# Fitting an antibody to a SpoVT-AbrB domain-containing protein

The surface our binder covered was a patch of strands and loops, with helical phenylalanines alongside, on a SpoVT-AbrB domain-containing protein from Actinomycetes. It offered a glycine-rich stretch, a loop carrying glutamate and phenylalanine, and another carrying lysine and arginine. The binder was an antibody Fv. The structures and outcomes were all computed rather than measured, so take every effect on binding as a prediction.

Here was the target: MSDRQDDGIVRHGDWIGIGNEFTGVRLRKVFTPQGERLEIEVPKRGYRILLDAMQLEIVAAQDPERFSELFAVQFGSDEEDGN

And the starting binder: VH: EVQLVESGGGLVQPGGSLRLSCAASGLTSSVYTESWVRQAPGKGLEWVSVFGTGNYTANADSVKGRFTISRDNSKNTLYLQMNSLRAEDTAVYYCARDDLLTAETVWGQGTTVTVSS VL: DIQMTQSPSSLSASVGDRVTITCRASQSKNITVNWYQQKPGKAPKLLIYADSNLQSGVPSRFSGSGSGTDFTLTISSLQPEDFAIYYCQEDRLGSLETTFGPGTKVDIK

In silico complex, binder last:
């Protein structure tokens, strides 16, 4: 995997892959000049984000239903556009 | 290097059955999907069936109830059992494998199914 | 259900021309698009995945772009080996089902 979009990454751990029947996600700890981040990537879809510890705390505080709501709002394909 | 080889195609009468095989070698990832995609003579590509991690499967509406996708993990081989074949199932059948952790995609060279009297 | 269309259905262009092929999806959310090249008698070859990412080993004259429902494959300087049929394919989050566009035939003149 190329590191062409490293966002200032100076070093990193190894990838950990998590998958189910629908998708594959990989993640790793990275070190930037501003601190530690978790890099999360869905290569098949081109999604990528770096999260810091405060953002990860927010994630850990969510009920799992919150992510189902996010999915329906952000990625719901059963509704008309603009609704 | 991942390589896929299809086999099992041939000439069959309407209403007949065939089982296609797709043998894989060089596998390097445990998170992937495997698919059958067909192409009728002179026509475009049509998705037929998919086998996902955790034994999830789905079939296109045009073949639902007639085709069954399955996998033998000990042989790294994907199968497509095709029953109640119709003339419109005549096509080259490709298998394809998508690595979900790297986005690499590999296709076989295809096996030809002809459904004719 | 997602339906994909492609435009044009065929085109003829000269070596060195810039070629643009458009793919349109019937809905805009949760979709990324892949582009394939297929030469006669051969299996499809992946060129572009997730809208704009160039597959390893694919020449840099190929590029992809798009947003919403409209996606584009561009060949910046057409070469003789680019004579082929080009297909778009949609991928959706939460589904393993996929739809190919009907294809665009590119002839070199």
């Amino acid at each position: 995997m190329s590191d062409r979009q490293d966002d200032g990454i100076v070093r990193h751990g190894d990838w950990i892959g998590i998958g189910n029947e629908f998708t594959g996600v990989r993640l790793r700890k990275v070190f930037t000049p501003q601190g530690e981040r978790l890099e999360i990537e869905v290569p098949k879809r081109g999604y990528r984000i770096l999260l810091d510890a405060m953002q990860l705390e927010i994630v850990a505080a969510q009920d799992p239903e919150r992510f189902s709501e996010l999915f329906a709002v952000q990625f719901g394909s059963d509704e008309e556009d603009g609704n | 290097e991942v390589q896929l080889v299809e086999s099992g195609g041939g000439l069959v009468q309407p209403g007949g059955s065939l089982r296609l095989s797709c043998a894989a070698s060089g596998l390097t990832s445990s998170v992937y999907t495997e698919s059958w995609v067909r192409q009728a003579p002179g026509k475009g590509l049509e998705w037929v069936s998919v086998f996902g991690t955790g034994n999830y499967t789905a079939n296109a509406d045009s073949v639902k109830g007639r085709f069954t996708i399955s996998r033998d993990n000990s042989k790294n081989t994907l199968y497509l059992q095709m029953n109640s074949l119709r003339a419109e199932d005549t096509a080259v059948y490709y298998c394809a494998r998508d690595d979900l952790l790297t986005a690499e995609t590999v296709w076989g060279q295809g096996t030809t199914v002809t459904v004719s009297s | 259900d997602i339906q994909m269309t492609q435009s044009p259905s065929s085109l003829s262009a000269s070596v060195g021309d810039r070629v643009t092929i458009t793919c349109r999806a019937s809905q805009s959310k949760n979709i990324t698009v892949n582009w394939y090249q297929q030469k006669p008698g051969k299996a499809p070859k992946l060129l572009i995945y997730a809208d704009s990412n160039l597959q390893s080993g694919v020449p840099s004259r190929f590029s992809g772009s798009g947003s919403g429902t409209d996606f584009t494959l561009t060949i910046s300087s057409l070469q003789p080996e680019d004579f082929a049929i080009y297909y778009c394919q949609e991928d959706r989050l939460g589904s393993l089902e996929t739809t190919f566009g009907p294809g665009t035939k590119v002839d070199i003149k």

I'll mark the binder's heavy and light chains with H: and L:, and leave target residues unprefixed. Numbering is sequential along each chain, with no antibody scheme. Each round changed the best design so far, which I'll call the incumbent.

## Round 1: L:G94→Q

What L:G94→Q did to predicted binding was strengthen it. The glycine, in CDR-L3, had only grazed F22, whereas glutamine rested against F71. A side chain long enough to reach that ring presumably buried more surface. The substitution was carried forward.

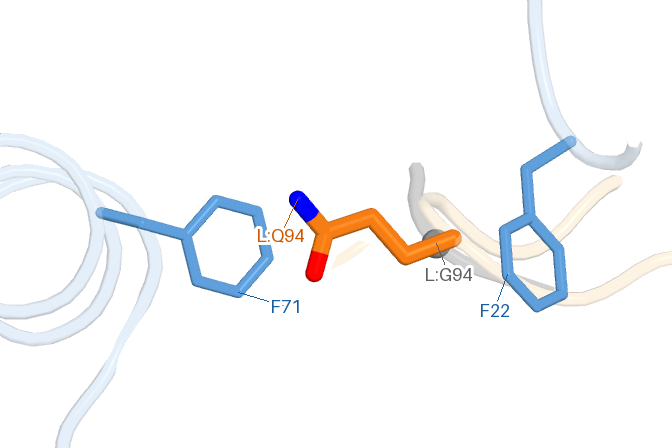
L:G94→Q beside target F22 and F71, with the old residue in gray, the new in orange and the target in blue. In every panel, a dashed line is a polar contact in that particular model; only those that persist from model to model count as bonds in the text.

## Round 2: L:A50→V

Following L:A50→V, the binder was predicted to bind more weakly, and the incumbent stayed. Both residues lay against R45 from CDR-L2, and the variant even gained a hydrogen bond from L:N30 to the F75 backbone. So the contacts didn't explain the loss, though a branched side chain may have crowded the arginine.

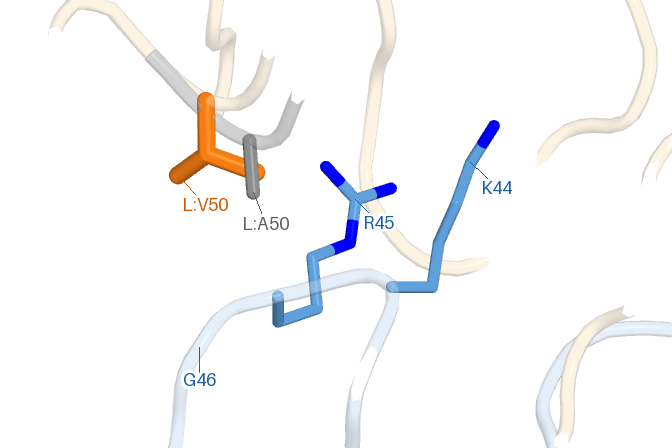
L:A50→V with target K44, R45 and G46.

## Round 3: H:L101→H

The thing to know about H:L101→H is that it greatly weakened the modelled interaction. This CDR-H3 leucine had covered G17, G24 and V25. Glycines leave a strand's backbone exposed, and a polar ring probably suited that surface less than leucine did. The variant couldn't be placed reliably, so its contacts were unknown. Leucine stayed.

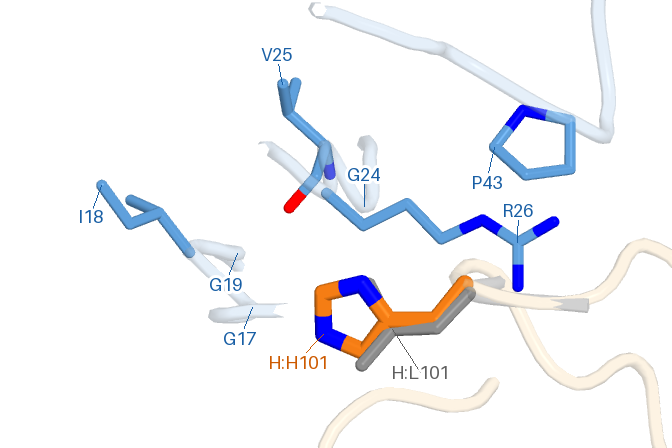
H:L101→H with target G17, G24, V25 and R26.

## Round 4: L:D91→Q

The L:D91→Q variant was predicted to engage the target about as strongly as the incumbent did, and wasn't kept. Aspartate and glutamine at this CDR-L3 position made the same backbone hydrogen bond to R45. Such a bond needs no particular side chain, which may explain the tolerance. Nearby, L:R92 lost its backbone bond to R45, while L:T32 came into contact with that arginine.

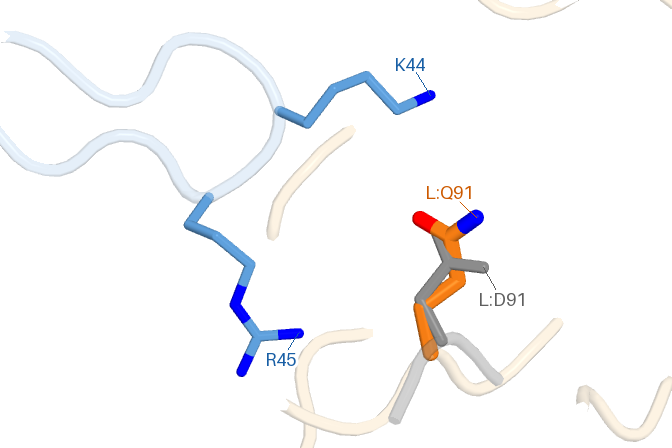
L:D91→Q beside target K44 and R45.

## Round 5: H:A103→R and L:L96→E

What H:A103→R and L:L96→E did to predicted binding was weaken it sharply, and both were dropped. The CDR-H3 alanine had touched P43, and the CDR-L3 leucine had leaned on E21 and F22. No dependable structure emerged. Arginine near K44 or glutamate near E21 could have brought like charges together, but neither was tested alone.

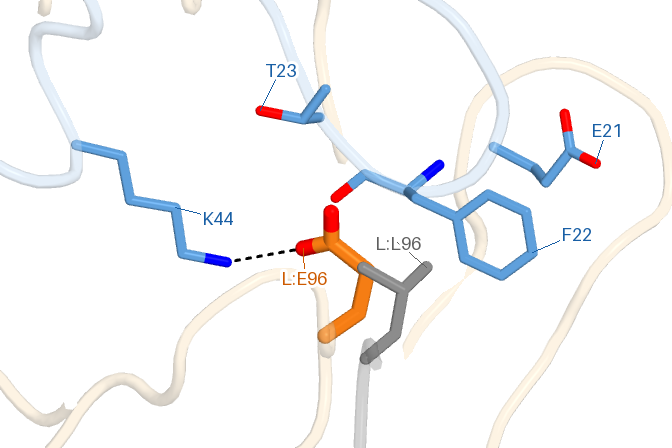
L:L96→E with target E21, F22, T23 and K44.

## Round 6: H:T53→L

Following H:T53→L, the binder was expected to bind more strongly, and leucine joined the incumbent. Old and new residues both met N20 from CDR-H2, so no new partner accounted for the gain. My inference is that leucine's longer, nonpolar side chain covered that strand more fully.

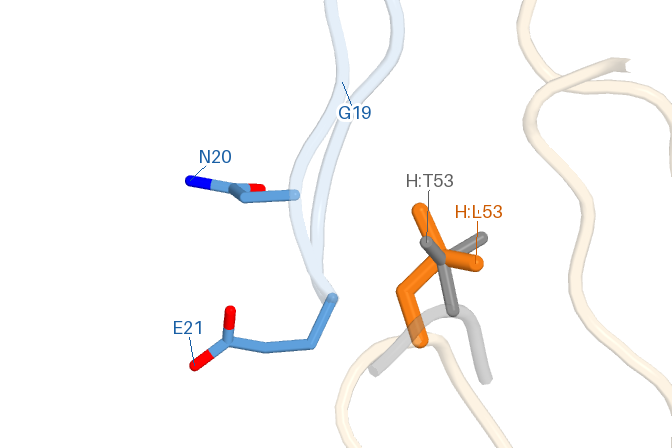
H:T53→L near target G19, N20 and E21.

## Round 7: H:N55→G, H:Y56→K and L:Q94→G

The thing to know about H:N55→G, H:Y56→K and L:Q94→G is that together they severely weakened the predicted interaction. In CDR-H2, the asparagine had lacked a lasting partner, while the tyrosine had lain against E21 and F22. The light-chain reversal removed the glutamine that reached F71. With the variant's placement uncertain, we couldn't divide the blame among lost packing and possibly looser loops. None was kept.

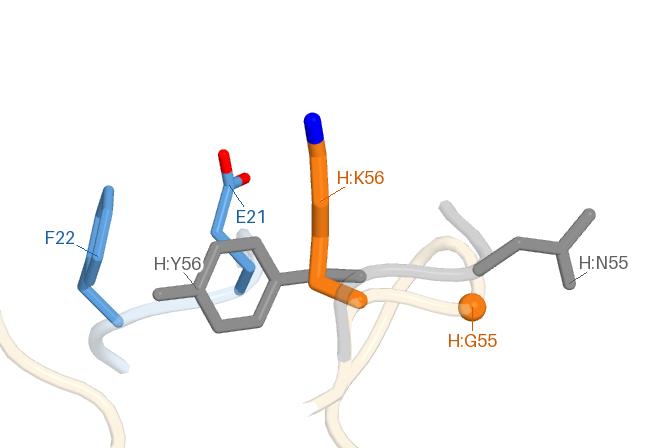
H:Y56→K and H:N55→G with target E21 and F22.

## Round 8: L:A50→W

The L:A50→W variant was predicted to engage the target far less strongly than the incumbent did. Alanine had fitted against R45, but tryptophan gave no trustworthy arrangement. Remember that valine had already hurt here. A larger penalty for a larger residue suggested that space was tight, and alanine remained.

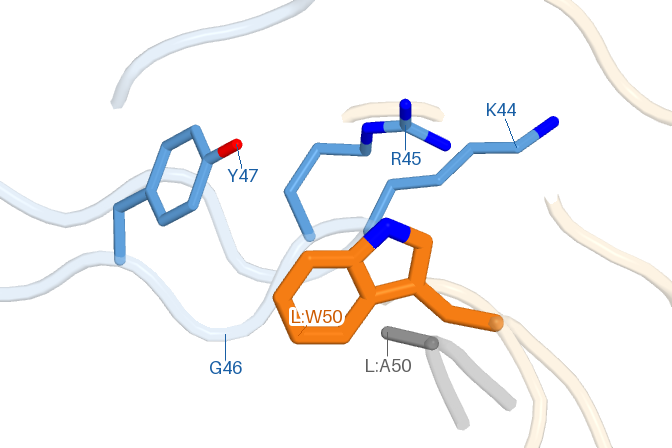
L:A50→W with target K44, R45, G46 and Y47.

## Round 9: H:V31→L, H:Y56→W and H:T102→L

What H:V31→L, H:Y56→W and H:T102→L did to computed binding was weaken it. In CDR-H1, H:L31 met G17 and I18 in place of G19. H:W56 kept E21 but lost F22, and in CDR-H3, H:L102 brushed only R26, where threonine had also brushed P43.

The whole binder shifted, with H:L101 sliding from G17 and G24 toward W15 and I16, and H:L100 losing T23. The combined bulk may have unseated the heavy chain. The incumbent stood.

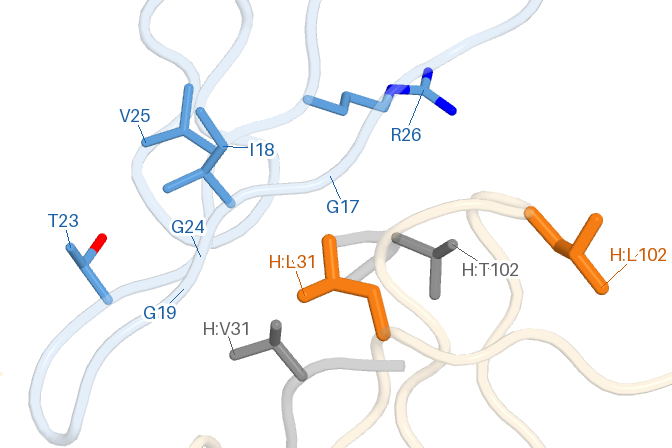
H:V31→L and H:T102→L with target G17, I18, G19 and R26.

## Round 10: L:N53→R and L:L93→E

Following L:N53→R and L:L93→E, the binder was predicted to bind more strongly, and both were carried forward. In CDR-L2, asparagine had hardly reached G46, while arginine lay against it and hydrogen-bonded to its backbone. In CDR-L3, glutamate preserved leucine's contacts with R45, F71 and F75 and added a salt bridge to R45. Either new interaction, or both, could have supplied the gain.

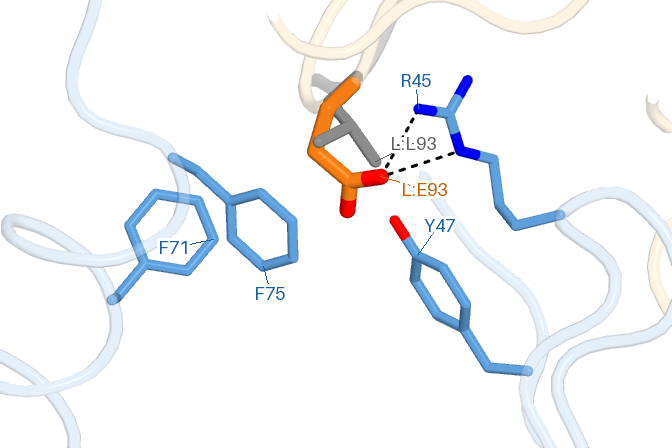
L:L93→E among target R45, Y47, F71 and F75.

## Round 11: H:L53→V and L:R53→S

The thing to know about H:L53→V and L:R53→S is that they weakened the modelled interaction. The heavy-chain leucine by now spanned G19 and N20, but valine reached only N20. On the light chain, serine gave up both the packing and the hydrogen bond at G46. Reach seemed to matter, though we couldn't say at which site, and the longer residues stayed.

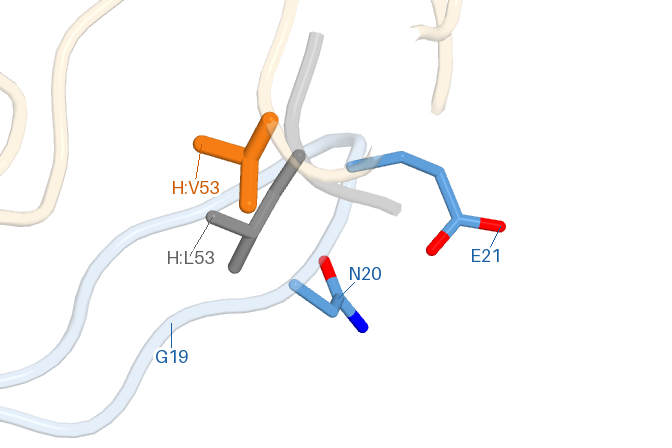
H:L53→V near target G19, N20 and E21.

## Round 12: H:V31→N

The H:V31→N variant was computed to engage the target less strongly than the incumbent did, and was set aside. Valine had sat against G19, which asparagine only skimmed. Salt bridges appeared elsewhere, from L:R53 to E41 and from L:D91 to R45, without making up the difference. That small nonpolar contact was apparently worth having.

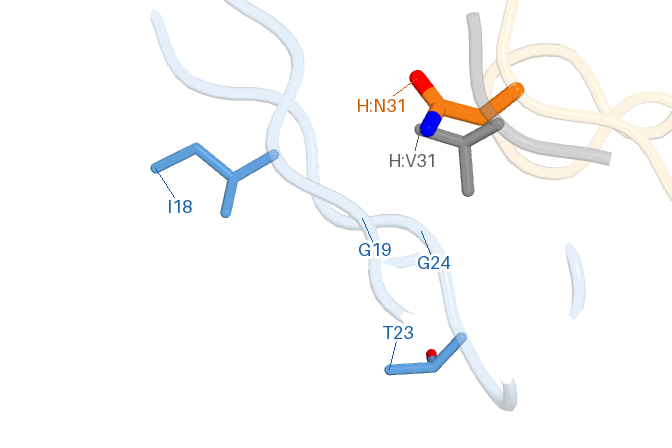
H:V31→N with target I18, G19, T23 and G24.

## Round 13: L:E93→K

What L:E93→K did to predicted binding was weaken it. Lysine still lay along R45 and F75 and found a hydrogen bond to Y47, but it lost F71 and the salt bridge to R45. Although L:D91 picked up a bridge to that arginine, the reversal suggested that a negative charge suited this position better than a positive one. Glutamate stayed.

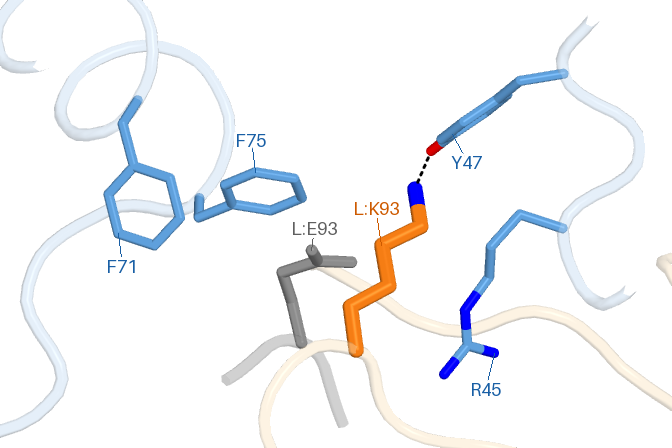
L:E93→K among target R45, Y47, F71 and F75.

## Round 14: H:L100→F

Following H:L100→F, the binder was expected to bind far more weakly. This CDR-H3 leucine had spanned T23 and K44, whereas phenylalanine met T23 and G24, leaving K44. And the disturbance spread: H:L101 traded G17 for W15 and I16, H:V31 moved from G19 to G17, and H:Y56 lost F22. The ring probably couldn't fit where leucine had, and leucine was retained.

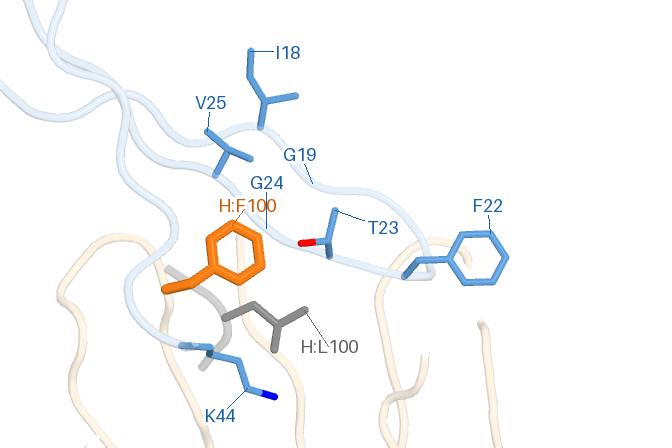
H:L100→F with target F22, T23, G24 and K44.

## Round 15: L:T32→D

The thing to know about L:T32→D is that it left the predicted interaction about where it was. This CDR-L1 position exchanged a hydrogen bond to R45 for a salt bridge. L:D91 also bridged to R45, and L:K29 hydrogen-bonded to the S77 backbone. Perhaps the cost of stripping water from another charge cancelled those gains. Aspartate wasn't adopted.

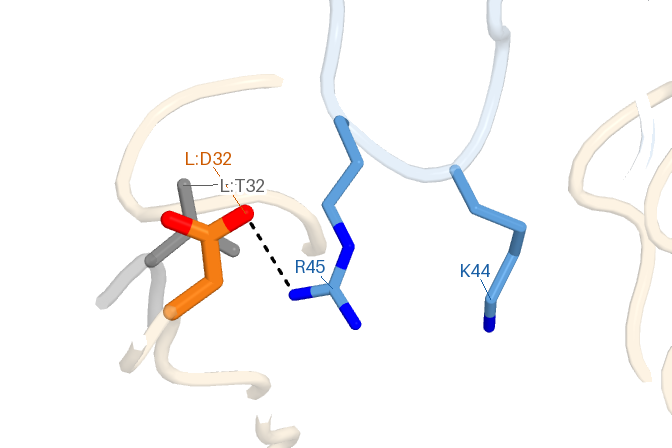
L:T32→D beside target K44 and R45.

## Round 16: H:G52→A, L:K29→F and L:T32→V

The variant with H:G52→A, L:K29→F and L:T32→V was predicted to engage the target more strongly than the incumbent did, and replaced it. In CDR-H2, alanine reached E21, where glycine had made no consistent contact. In CDR-L1, phenylalanine spread across F75, G76 and S77, where lysine had met only G76. Valine rested against R45 in place of threonine's hydrogen bond.

Elsewhere, framework residue L:Y49 met P43, L:L96 met E21 and L:D91 formed a salt bridge with R45, while H:Y56 lost F22. Broader nonpolar coverage plausibly helped, but the credit belonged to the set.

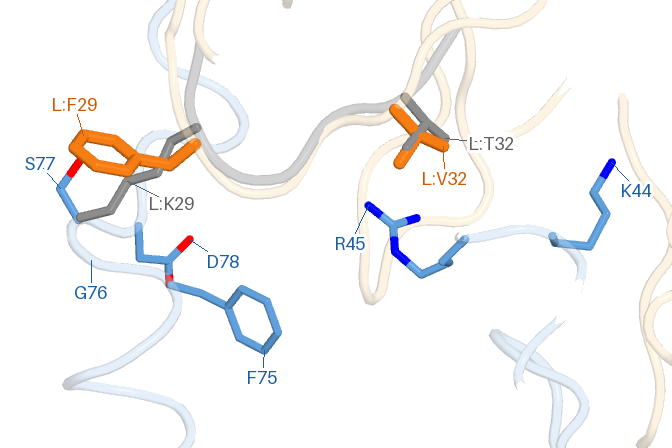
L:K29→F and L:T32→V with target R45, F75, G76 and S77.

## Round 17: H:Y56→K

What H:Y56→K did to modelled binding was leave it roughly as it was, so tyrosine stayed. Both residues lay against E21, and lysine formed no salt bridge despite its opposite charge. The ring looked dispensable here. That cautioned against blaming this substitution alone for round 7, although the surrounding design had changed since then.

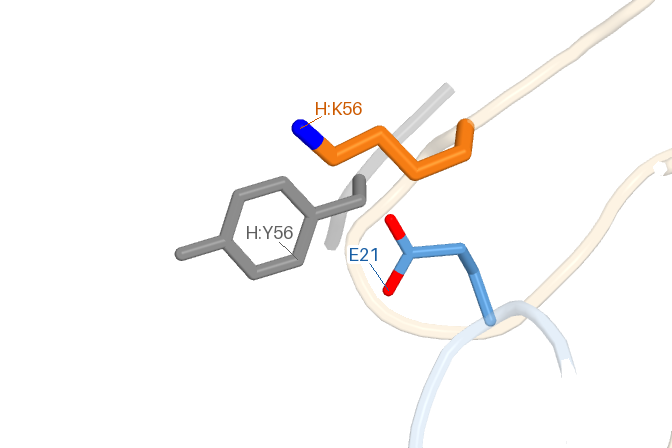
H:Y56→K beside target E21.

## Round 18: H:L53→F, H:L100→I and H:L101→I

Following H:L53→F, H:L100→I and H:L101→I, the binder was predicted to bind far more weakly, and none was kept. Phenylalanine added T23 and G24 to the contacts with G19 and N20. But H:I100 left T23 and K44 for G24 and V25, and H:I101 left G17, G24 and V25 for W15 and I16, keeping its backbone bond to R26.

The binder had shifted, pulling H:V31 off G19 and H:A52 off E21. The larger ring, or isoleucine's branching close to the backbone, may have forced that move.

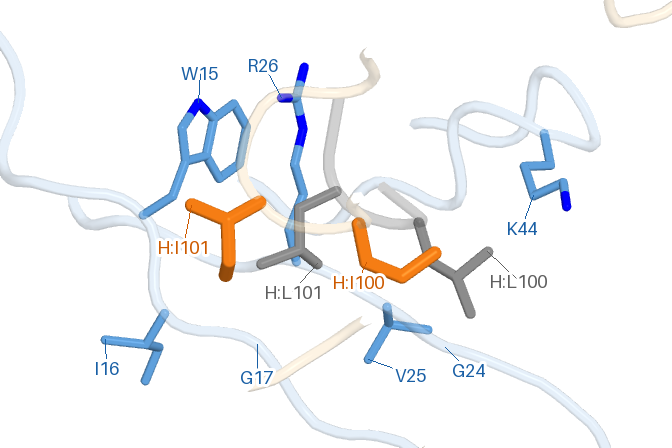
H:L101→I and H:L100→I with target W15, I16, G24, V25 and K44, the old binder laid onto the new pose.

## The substitutions that stayed

The best design was the one from round 16, predicted to bind far more strongly than the start. It carried H:G52→A, H:T53→L, L:K29→F, L:T32→V, L:N53→R, L:L93→E and L:G94→Q.

Its sequence was: VH: EVQLVESGGGLVQPGGSLRLSCAASGLTSSVYTESWVRQAPGKGLEWVSVFALGNYTANADSVKGRFTISRDNSKNTLYLQMNSLRAEDTAVYYCARDDLLTAETVWGQGTTVTVSS VL: DIQMTQSPSSLSASVGDRVTITCRASQSFNIVVNWYQQKPGKAPKLLIYADSRLQSGVPSRFSGSGSGTDFTLTISSLQPEDFAIYYCQEDREQSLETTFGPGTKVDIK

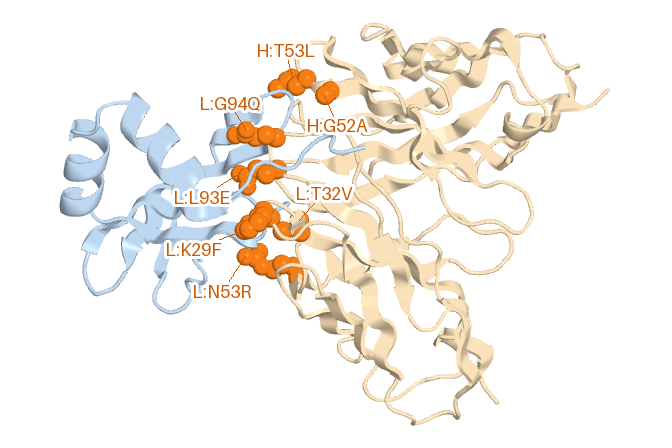
The final complex, with the target pale blue, the binder pale orange and side chains that differ from the start as orange spheres.

So what did this target want? On the heavy chain, the predictions favored aliphatic side chains over the glycine-rich strands: H:L100 between T23 and K44, H:L101 across G17, G24 and V25, H:V31 on G19, and H:L53 on G19 and N20. H:Y56 was more forgiving, accepting lysine in the final setting.

On the light chain, they favored surrounding R45 with a small residue, L:A50, and an acidic one, L:E93, while L:Q94 reached F71. The long L:R53 at G46 and the nonpolar L:F29, L:V32 and H:A52 were favored too, though only as parts of combinations.

The predictions argued against bulk at L:A50, a positive charge at L:E93, polar replacements for H:V31 or H:L101, and an aromatic ring at H:L100. Another acid beside R45 brought no clear benefit. And every variant that moved H:L101 toward W15 and I16 lost predicted binding, despite the new contacts it made there.